Engineer: The binder covers a loop-rich surface, studded with arginines and prolines, on a MobA-like NTP transferase domain-containing protein from Actinomycetes.

The target sequence is MRGSAMTSVLVRCGGLGSRLGPAGAQRQKTMLELDGTPLLELVLSQACPAVPAPAPIVLLTGHRARDVETAVPGWRHRIDQRIRAIRENAPGPAGVLGVAAQLPAPIVLVSGNVVLPYSLLLPRLLRQWDRDGRPVVAGSSRWCTSRHHTVDAHAGTVTSWHRWPHREGGRYELLDAYLLTTNVLDLMRHAPCAPISHTRALAALVPGGTVAFTEFSGDWLHVETLTDLTVTPSRKAVLCPQQS

The starting 94-residue minibinder is MVAEYYEKQAKEALDKGVPDSELEEIAEDMLEEMDYVSDIDDYAKMLDIAFEIYVESKSKKIKEALKEFEEEMKVLDPEQYKKFEKVIKKLKKL

Predicted complex (target, then binder):
């Protein structure tokens, strides 16, 4: 058991929200609300208890960072005192790497606009990593988003990766939830002109059989447009179990 | 900043006459990174670079991806839309 080795949580909450139209100019997309609660708050409520102290919990902010920052004191009080916001100082993979380099690996990387029961998912990623030290991706046989990577997997290992924009799809849509090991972070740094994304780094490891796969059979909400917030009551109950 | 790195990568590849598949990989990286970009000027420049790669490579998958971004731009607010005006005009020629 890799045991009580420290794991960090890094939540991306800095994207432009370009598919939100005017709403994206007025509010950070992770601060859009589902039944009166910010998406990012729903993410934190599920993710924080899934990763034991003293693991850092970092919100990587960018576009409209102040929208997120003003909520942090309340979240530290109500959810988890580990929560802190760090503004990215470089866009894209360089911003992720700059913060990840200051945190204990492995890094659990999730997006603040993807709502799912992380209290169920994240422990499975951590257990899989604990068994064999591999980076872990999660996927679902349900295809819910228009922009997604797909994979095939066998016996808990990713066997093929179809990057968006893809020509053919694999069986599983990847969730935007990853466990990144030190070797993945090192691969991201290899580019001489710019770091590569974590998904490109993970895809490069696939031929070696070194990317673990966790199937997620639950529901998730990936918010890119305002219509993505139109959620039936029955679906909402599945996405946000035990909302009080 | 991020747009500058991809611009240099694309220019170098075009100057060397690399295979179309290598041009496609550069464009795929840029398009994937669009979800992480926090600066609208970088966003616009990255789309412009991806379009230039499409023109050179004639890649069907890059064309299909750019059409998705064209649909996205239909919902931009007026100030964001103006920043993409050059790119939108190019995309309409697809």
């Amino acid at each position: 058991m890799r045991g009580s080795a420290m794991t960090s949580v890094l939540v991306r909450c800095g994207g432009l929200g370009s598919r939100l139209g005017p709403a994206g100019a007025q509010r950070q997309k992770t601060m859009l609300e589902l039944d009166g609660t910010p998406l990012l708050e729903l993410v934190l409520s599920q993710a924080c208890p899934a990763v034991p102290a003293p693991a850092p919990i970092v919100l990587l902010t960018g576009h409209r960072a102040r929208d997120v920052e003003t909520a942090v004191p309340g979240w530290r009080h109500r959810i988890d005192q580990r929560i802190r916001a760090i503004r990215e100082n470089a866009p894209g993979p360089a911003g992720v790497l700059g913060v990840a380099a200051q945190l204990p690996a492995p890094i659990v990387l999730v997006s603040g606009n993807v709502v799912l029961p992380y209290s169920l998912l994240l422990p499975r990623l951590l257990r899989q990593w604990d068994r064999d030290g591999r980076p872990v991706v999660a996927g679902s046989s349900r295809w819910c988003t228009s922009r997604h990577h797909t994979v095939d997997a066998h016996a808990g290992t990713v066997t093929s990766w179809h990057r968006w924009p893809h020509r053919e799809g694999g069986r599983y849509e990847l969730l935007d939830a990853y466990l990144l090991t030190t070797n993945v972070l090192d691969l991201m740094r290899h580019a001489p002109c710019a770091p590569i994304s974590h998904t490109r780094a993970l895809a490069a490891l696939v031929p070696g059989g070194t990317v673990a796969f966790t199937e997620f059979s639950g529901d998730w909400l990936h918010v890119e447009t305002l219509t993505d917030l139109t959620v039936t009551p029955s679906r909402k109950a599945v996405l946000c179990p035990q909302q009080s | 900043m991020v747009a500058e790195y991809y611009e240099k990568q694309a220019k170098e590849a075009l100057d060397k006459g690399v295979p179309d598949s290598e041009l496609e990989e550069i464009a795929e990286d840029m398009l994937e990174e669009m979800d992480y970009v926090s600066d609208i000027d970088d966003y616009a420049k990255m789309l412009d670079i991806a379009f230039e790669i499409y023109v050179e490579s004639k890649s069907k998958k890059i064309k299909e991806a750019l059409k998705e971004f064209e649909e996205e731009m239909k919902v931009l607010d007026p100030e964001q839309y103006k920043k993409f005006e050059k790119v939108i005009k190019k995309l309409k020629k697809l």

Analyst: Every structure and binding outcome here is computed, not measured. Changes always refer to the binder, and each mutant is made from, and compared with, the best design so far.

Engineer: Characterise the effect of Glu28Thr, Lys61Asp, Phe69Asp and Leu76His.

Analyst: Predicted binding suffers badly, and no reliable complex emerges. Originally, Phe69 in helix 4 rests against target Arg147 and Trp164, and loop residue Leu76 against target Ser18. Losing these hydrophobic side chains may matter, but the changes are inseparable.

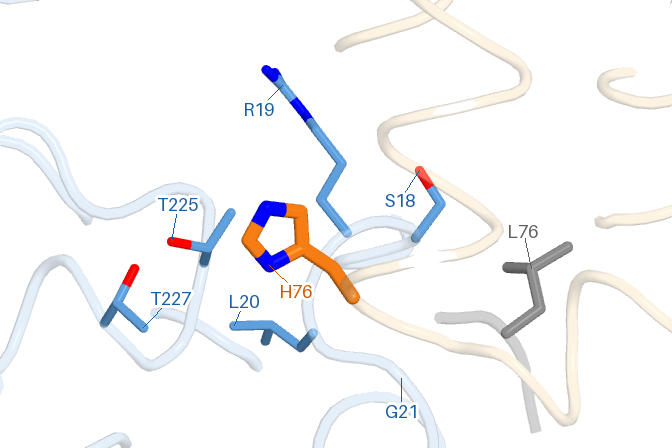
Leu76His near target Ser18 and Arg19, with the mutant overlaid on the earlier pose (old side chain gray, new orange, target residues blue). These views use one predicted model apiece and draw its polar contacts as dashes; the description keeps to bonds found in a majority of the models.

Engineer: Should I expect Glu33Lys, Phe69Ala, Glu72Leu and Leu76Val to boost binding?

Analyst: No, expect a steep decline, with no trustworthy placement. Leucine cannot reproduce Glu72's hydrogen bond to target Ser18 or salt bridge to Arg147. Lys33 also brings positive charge toward an arginine-rich surface, which could repel it.

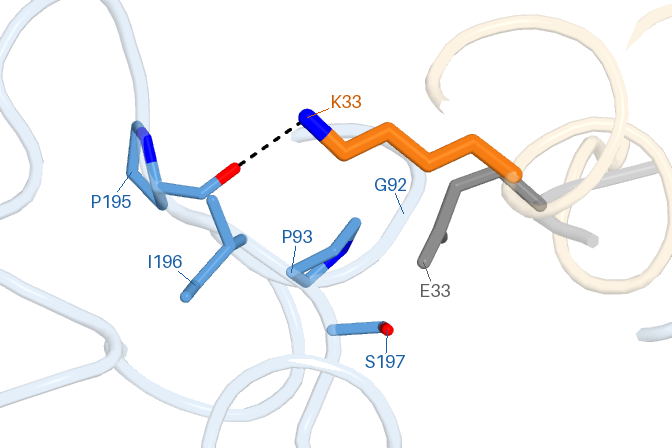
Glu33Lys beside target Pro93 and Ser197.

Engineer: With Glu25Leu and Asp77Phe, would the complex be more or less stable?

Analyst: About equally stable, as modelled. In helix 2, Leu25 trades a salt bridge with target Arg200 for nonpolar contact with it. Loop position 77 shifts from target Pro22 to Ser18 and Arg19. The gains and losses may cancel.

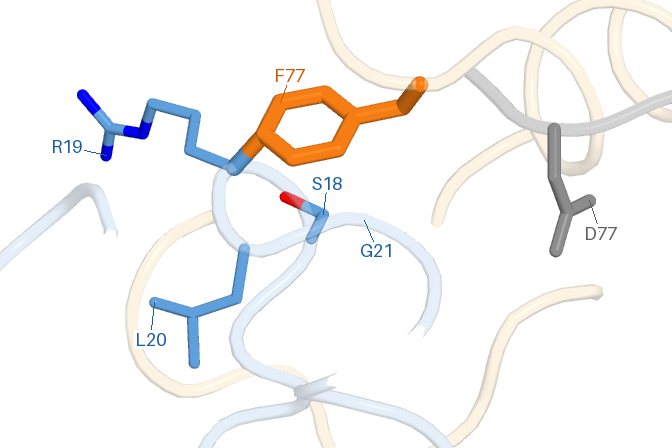
Asp77Phe near target Ser18 and Arg19, with the old binder overlaid on the new pose.

Engineer: Which binds more tightly, the Asp29Ser and Val37Gly mutant or the best design so far?

Analyst: The best design so far, by a wide predicted margin. The mutant's position is uncertain. Serine cannot keep Asp29's salt bridges to target Arg163 and Arg200, and glycine may loosen the loop where Val37's backbone hydrogen-bonds to target Leu16.

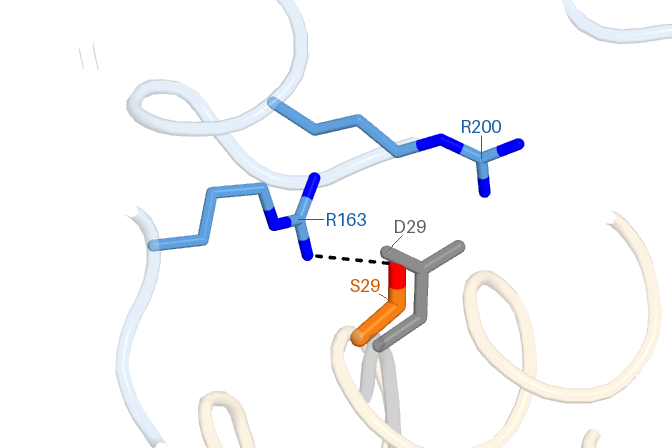
Asp29Ser beside target Arg163 and Arg200.

Engineer: How does a mutant with Leu31Val, Glu32Tyr, Tyr36Trp and Val37Ser stack up?

Analyst: Behind in predicted binding. Tyr32 hydrogen-bonds to target Asp176 and Tyr178 but gives up the salt bridge to Arg163. Trp36 spreads from target Arg12 across to Gly15, and Val31 meets Trp164. Meanwhile, binder Ser38 loses its contacts, so the larger rings may be displacing that loop.

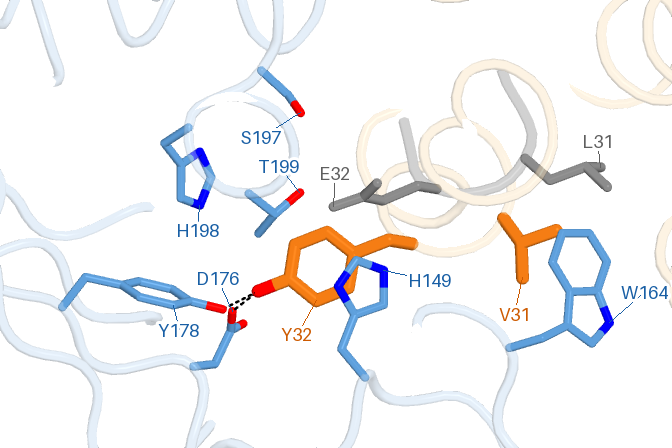
Glu32Tyr and Leu31Val among target His149, Trp164, Asp176 and Tyr178.

Engineer: Are Leu31Asp, Glu33Gln, Tyr36Glu and Leu76Thr expected to increase affinity?

Analyst: No, a large decrease is expected, and no dependable pose appears. Three hydrophobic side chains become polar or charged, including Tyr36, whose ring lay against target Arg12. Reduced nonpolar contact is a plausible cause.

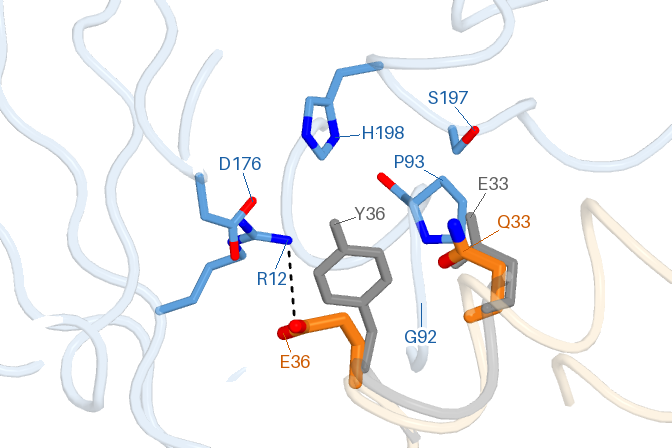
Tyr36Glu and Glu33Gln near target Arg12 and Pro93.

Engineer: What effect do Glu25Arg, Tyr36Glu and Ile62Arg have?

Analyst: Modelled binding suffers severely, leaving the complex unresolved. Arg25 puts a like charge where glutamate paired with target Arg200, and the Tyr36 ring goes again. Ile62, in helix 4, has no lasting target contact, so replacing it might disturb the binder's own fold.

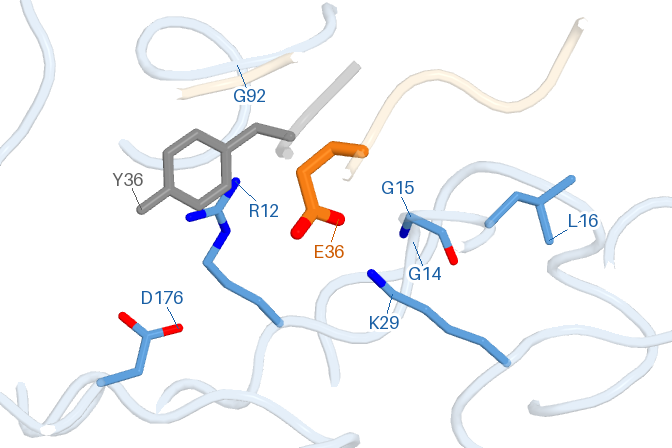
Tyr36Glu near target Arg12, Gly14 and Gly15.

Engineer: Are Val2Ile and Tyr43Met likely to give a boost?

Analyst: No, expect essentially no difference. Ile2 in helix 1 still touches target Pro91. Met43 in helix 3 keeps contact with target Leu16 and Ser18 without tyrosine's hydrogen bond, suggesting that bond is dispensable.

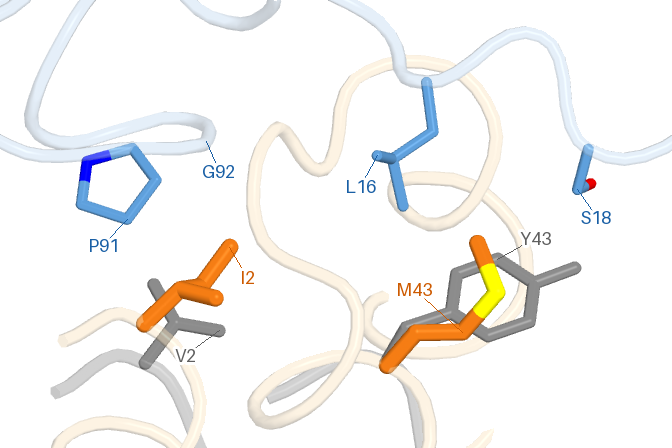
Tyr43Met and Val2Ile with target Leu16, Ser18 and Pro91.

Engineer: If Ile40Phe and Phe69Glu went in, what would happen to the complex's stability?

Analyst: It is predicted to fall. Phe40 in helix 3 keeps contact with target Leu16. Glu69 forms a salt bridge with target Arg147 but no longer covers Trp164. The charge pair may be a poor substitute for the ring, though Phe40 could also contribute.

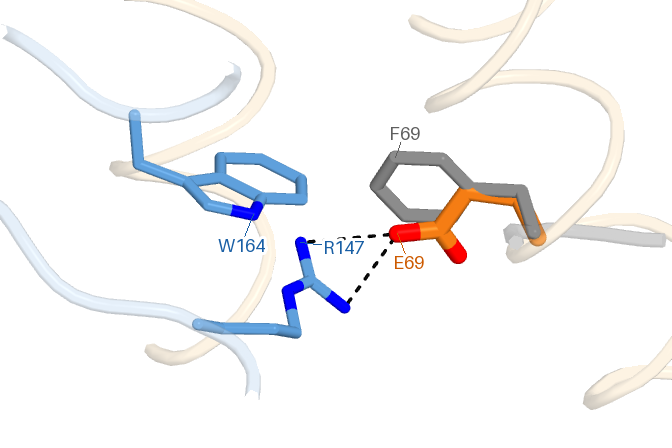
Phe69Glu beside target Arg147 and Trp164.

Engineer: Compare Glu32Leu plus Leu76Met with the best design so far: which binds more tightly?

Analyst: The mutant, by a large predicted margin, and both changes carry forward. Glu32 hydrogen-bonded to target His149, Ser197 and Thr199 and paired with Arg163. Leu32 instead nestles against Arg147, His149 and Trp164, while binder Glu25 takes up Arg163. Leucine probably suits those aromatic rings and avoids the cost of stripping water from a carboxylate. Met76 keeps the contact with target Ser18 and may share the credit.

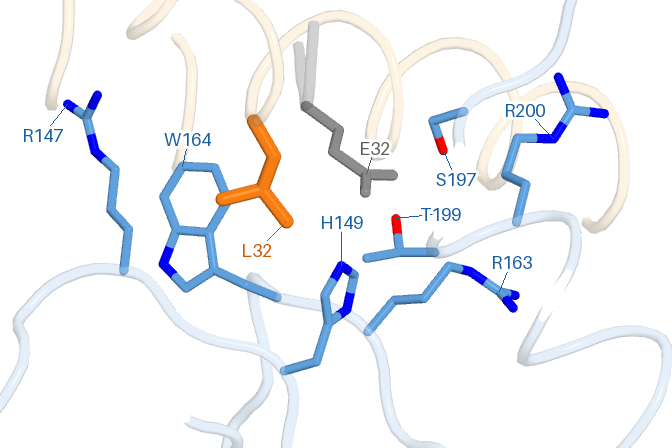
Glu32Leu among target Arg147, His149 and Trp164.

Engineer: Where does a mutant with Glu12Tyr, Glu25Asp, Val37Ala and Lys61Asp stand?

Analyst: Ahead in the predictions, so all four stay. Tyr12 in helix 1 lies against target Pro192 and Cys193, where glutamate hardly reached. Asp25 keeps the Arg163 salt bridge. Asp61 touches target Pro165 and His166, and its charge should suit the nearby arginines. The backbone hydrogen bond to target Leu16 passes from binder position 37 to Asp35. Lys61Asp also appeared in the first mutant, so companion changes evidently matter.

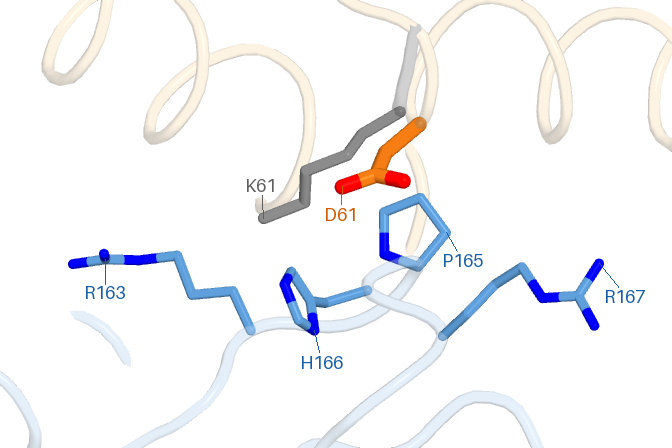
Lys61Asp near target Arg163, Pro165, His166 and Arg167.

Engineer: Should affinity rise with Leu31Ile, Leu32Phe and Asp35Glu?

Analyst: No, a sharp drop is expected. Ile31 reaches target Trp164, but Phe32 leaves Arg147 and Trp164 for His148 and His149. Glu35 keeps the Leu16 backbone bond and the salt bridge to target Lys29, yet loses the hydrogen bonds to Gly17 and Ser18. Both larger side chains may fit poorly.

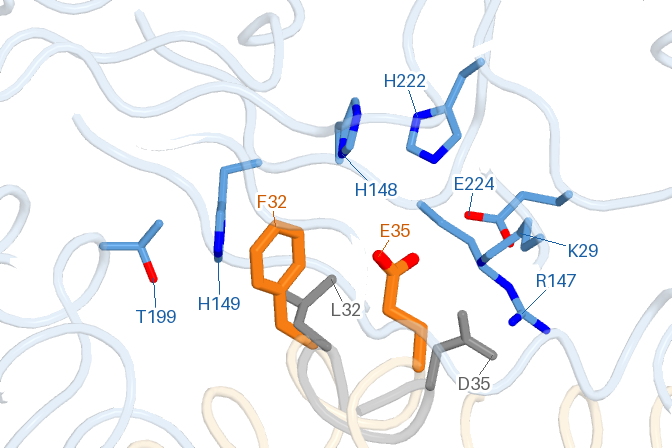
Asp35Glu and Leu32Phe near target Lys29, His148 and His149.

Engineer: Describe the effect of Ile26Ser, Asp61Glu and Met76Glu.

Analyst: Predicted binding suffers. Glu76 abandons methionine's contacts with target Leu16 and Ser18, and Glu61 only grazes Pro165. Position 26 remains marginal, near target Arg200. Lost close contact is a likely explanation, and the Glu68 salt bridge to target Arg147 also disappears.

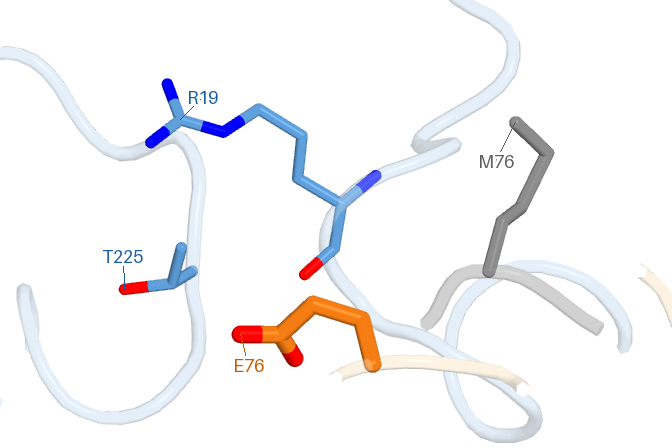
Met76Glu near target Arg19 and Thr225, with the old binder overlaid on the new pose.

Engineer: Can I expect a boost from Val2Met, Ala10Phe and Glu28Ile?

Analyst: Yes, a boost is likely, and all three are kept. Position 28 in helix 2 moves from target Arg163 and Pro165 to Arg163 and Trp164, plausibly extending the hydrophobic patch beside Leu32. Binder Glu24 gains a salt bridge to Arg163. Met2 still touches target Pro91, and Phe10 has no persistent target contact, so their contributions are unclear.

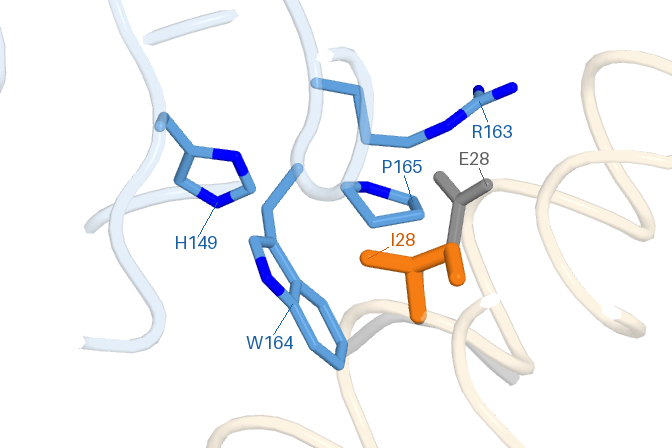
Glu28Ile beside target Arg163, Trp164 and Pro165.

Engineer: Would Val18Ser and Leu31Tyr make the complex more or less stable?

Analyst: Neither, by the predictions. Tyr31 hydrogen-bonds to target Arg147 and leans on Trp164, which leucine only brushed. However, Leu32 loses target His149 and Phe69 loses Arg147, perhaps offsetting that. Loop position 18 stays off the interface.

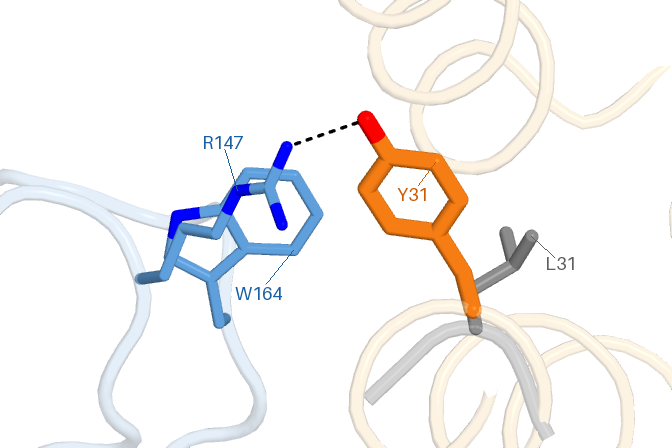
Leu31Tyr beside target Arg147 and Trp164.

Engineer: Which holds the target more tightly, the best design so far or its Asp39Ser and Glu64Ile mutant?

Analyst: They look equivalent in the models. Ile64 in helix 4 keeps contact with target Pro165 and replaces the salt bridge to Arg167 with nonpolar contact, apparently an even trade. Loop position 39 just skims target Leu16 either way.

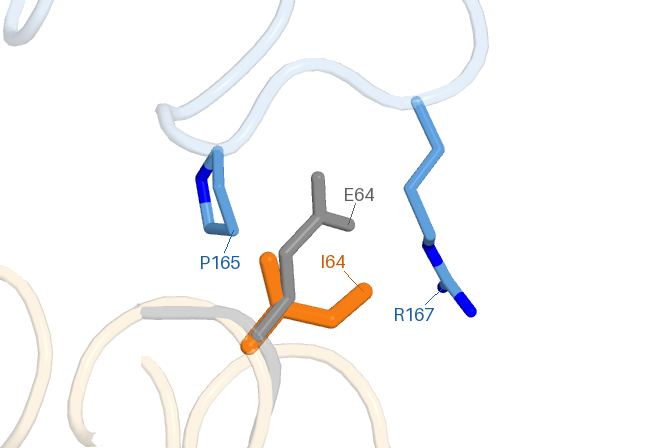
Glu64Ile beside target Pro165 and Arg167.

Engineer: How does the Tyr36Asp and Ala50Leu mutant compare?

Analyst: Far behind in predicted binding. Asp36 forms a salt bridge with target Arg12 but loses the ring's coverage of Arg12, Gly14 and Gly15. That echoes the Tyr36Glu mutants, although Leu50, away from the target in helix 3, might strain the fold.

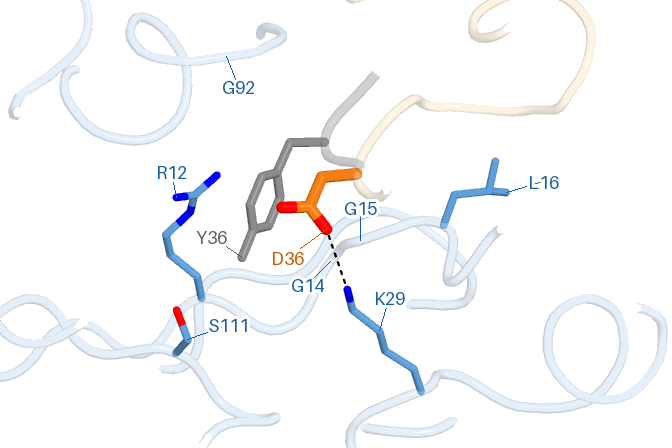
Tyr36Asp near target Arg12, Gly14 and Gly15.

Engineer: Which design is best overall?

Analyst: The one combining Val2Met, Ala10Phe, Glu12Tyr, Glu25Asp, Glu28Ile, Glu32Leu, Val37Ala, Lys61Asp and Leu76Met. It is predicted to bind far better than the start, with a confidently modelled interface.

Its sequence is MMAEYYEKQFKYALDKGVPDSELEDIAIDMLLEMDYASDIDDYAKMLDIAFEIYVESKSKDIKEALKEFEEEMKVMDPEQYKKFEKVIKKLKKL

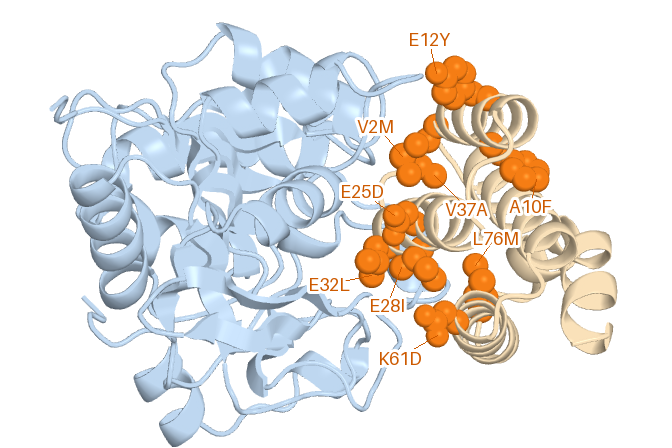
The whole final complex, with the target pale blue, the binder pale orange and side chains that differ from the start as orange spheres.

Engineer: What does this target want from a binder?

Analyst: The predictions favor a hydrophobic patch bordered by acids, though every mutant combines changes, so individual preferences are inferred. Binder Ile28 and Leu32 cover the area around target Trp164, with Phe69 against Arg147. In the loop, short Asp35 hydrogen-bonds to the target's Leu16 to Ser18 stretch, while Tyr36 covers Arg12 and the neighbouring glycines. Helix 1 offers Met2, Tyr5 and Tyr12 to the target's prolines, and methionine is favored at binder position 76.

Around these, binder Glu24, Asp25 and Asp61 pair with target Arg163, Glu68 and Glu72 with Arg147, and Glu33 with Arg12. Binder positions 43 and 64 appear more forgiving.

The predictions argue against added positive charge, aromatic rings at binder position 32, a longer acid at 35, and polar or smaller residues at 76. They also disfavor exchanging the rings at 36 and 69 for acids, even when a new salt bridge forms.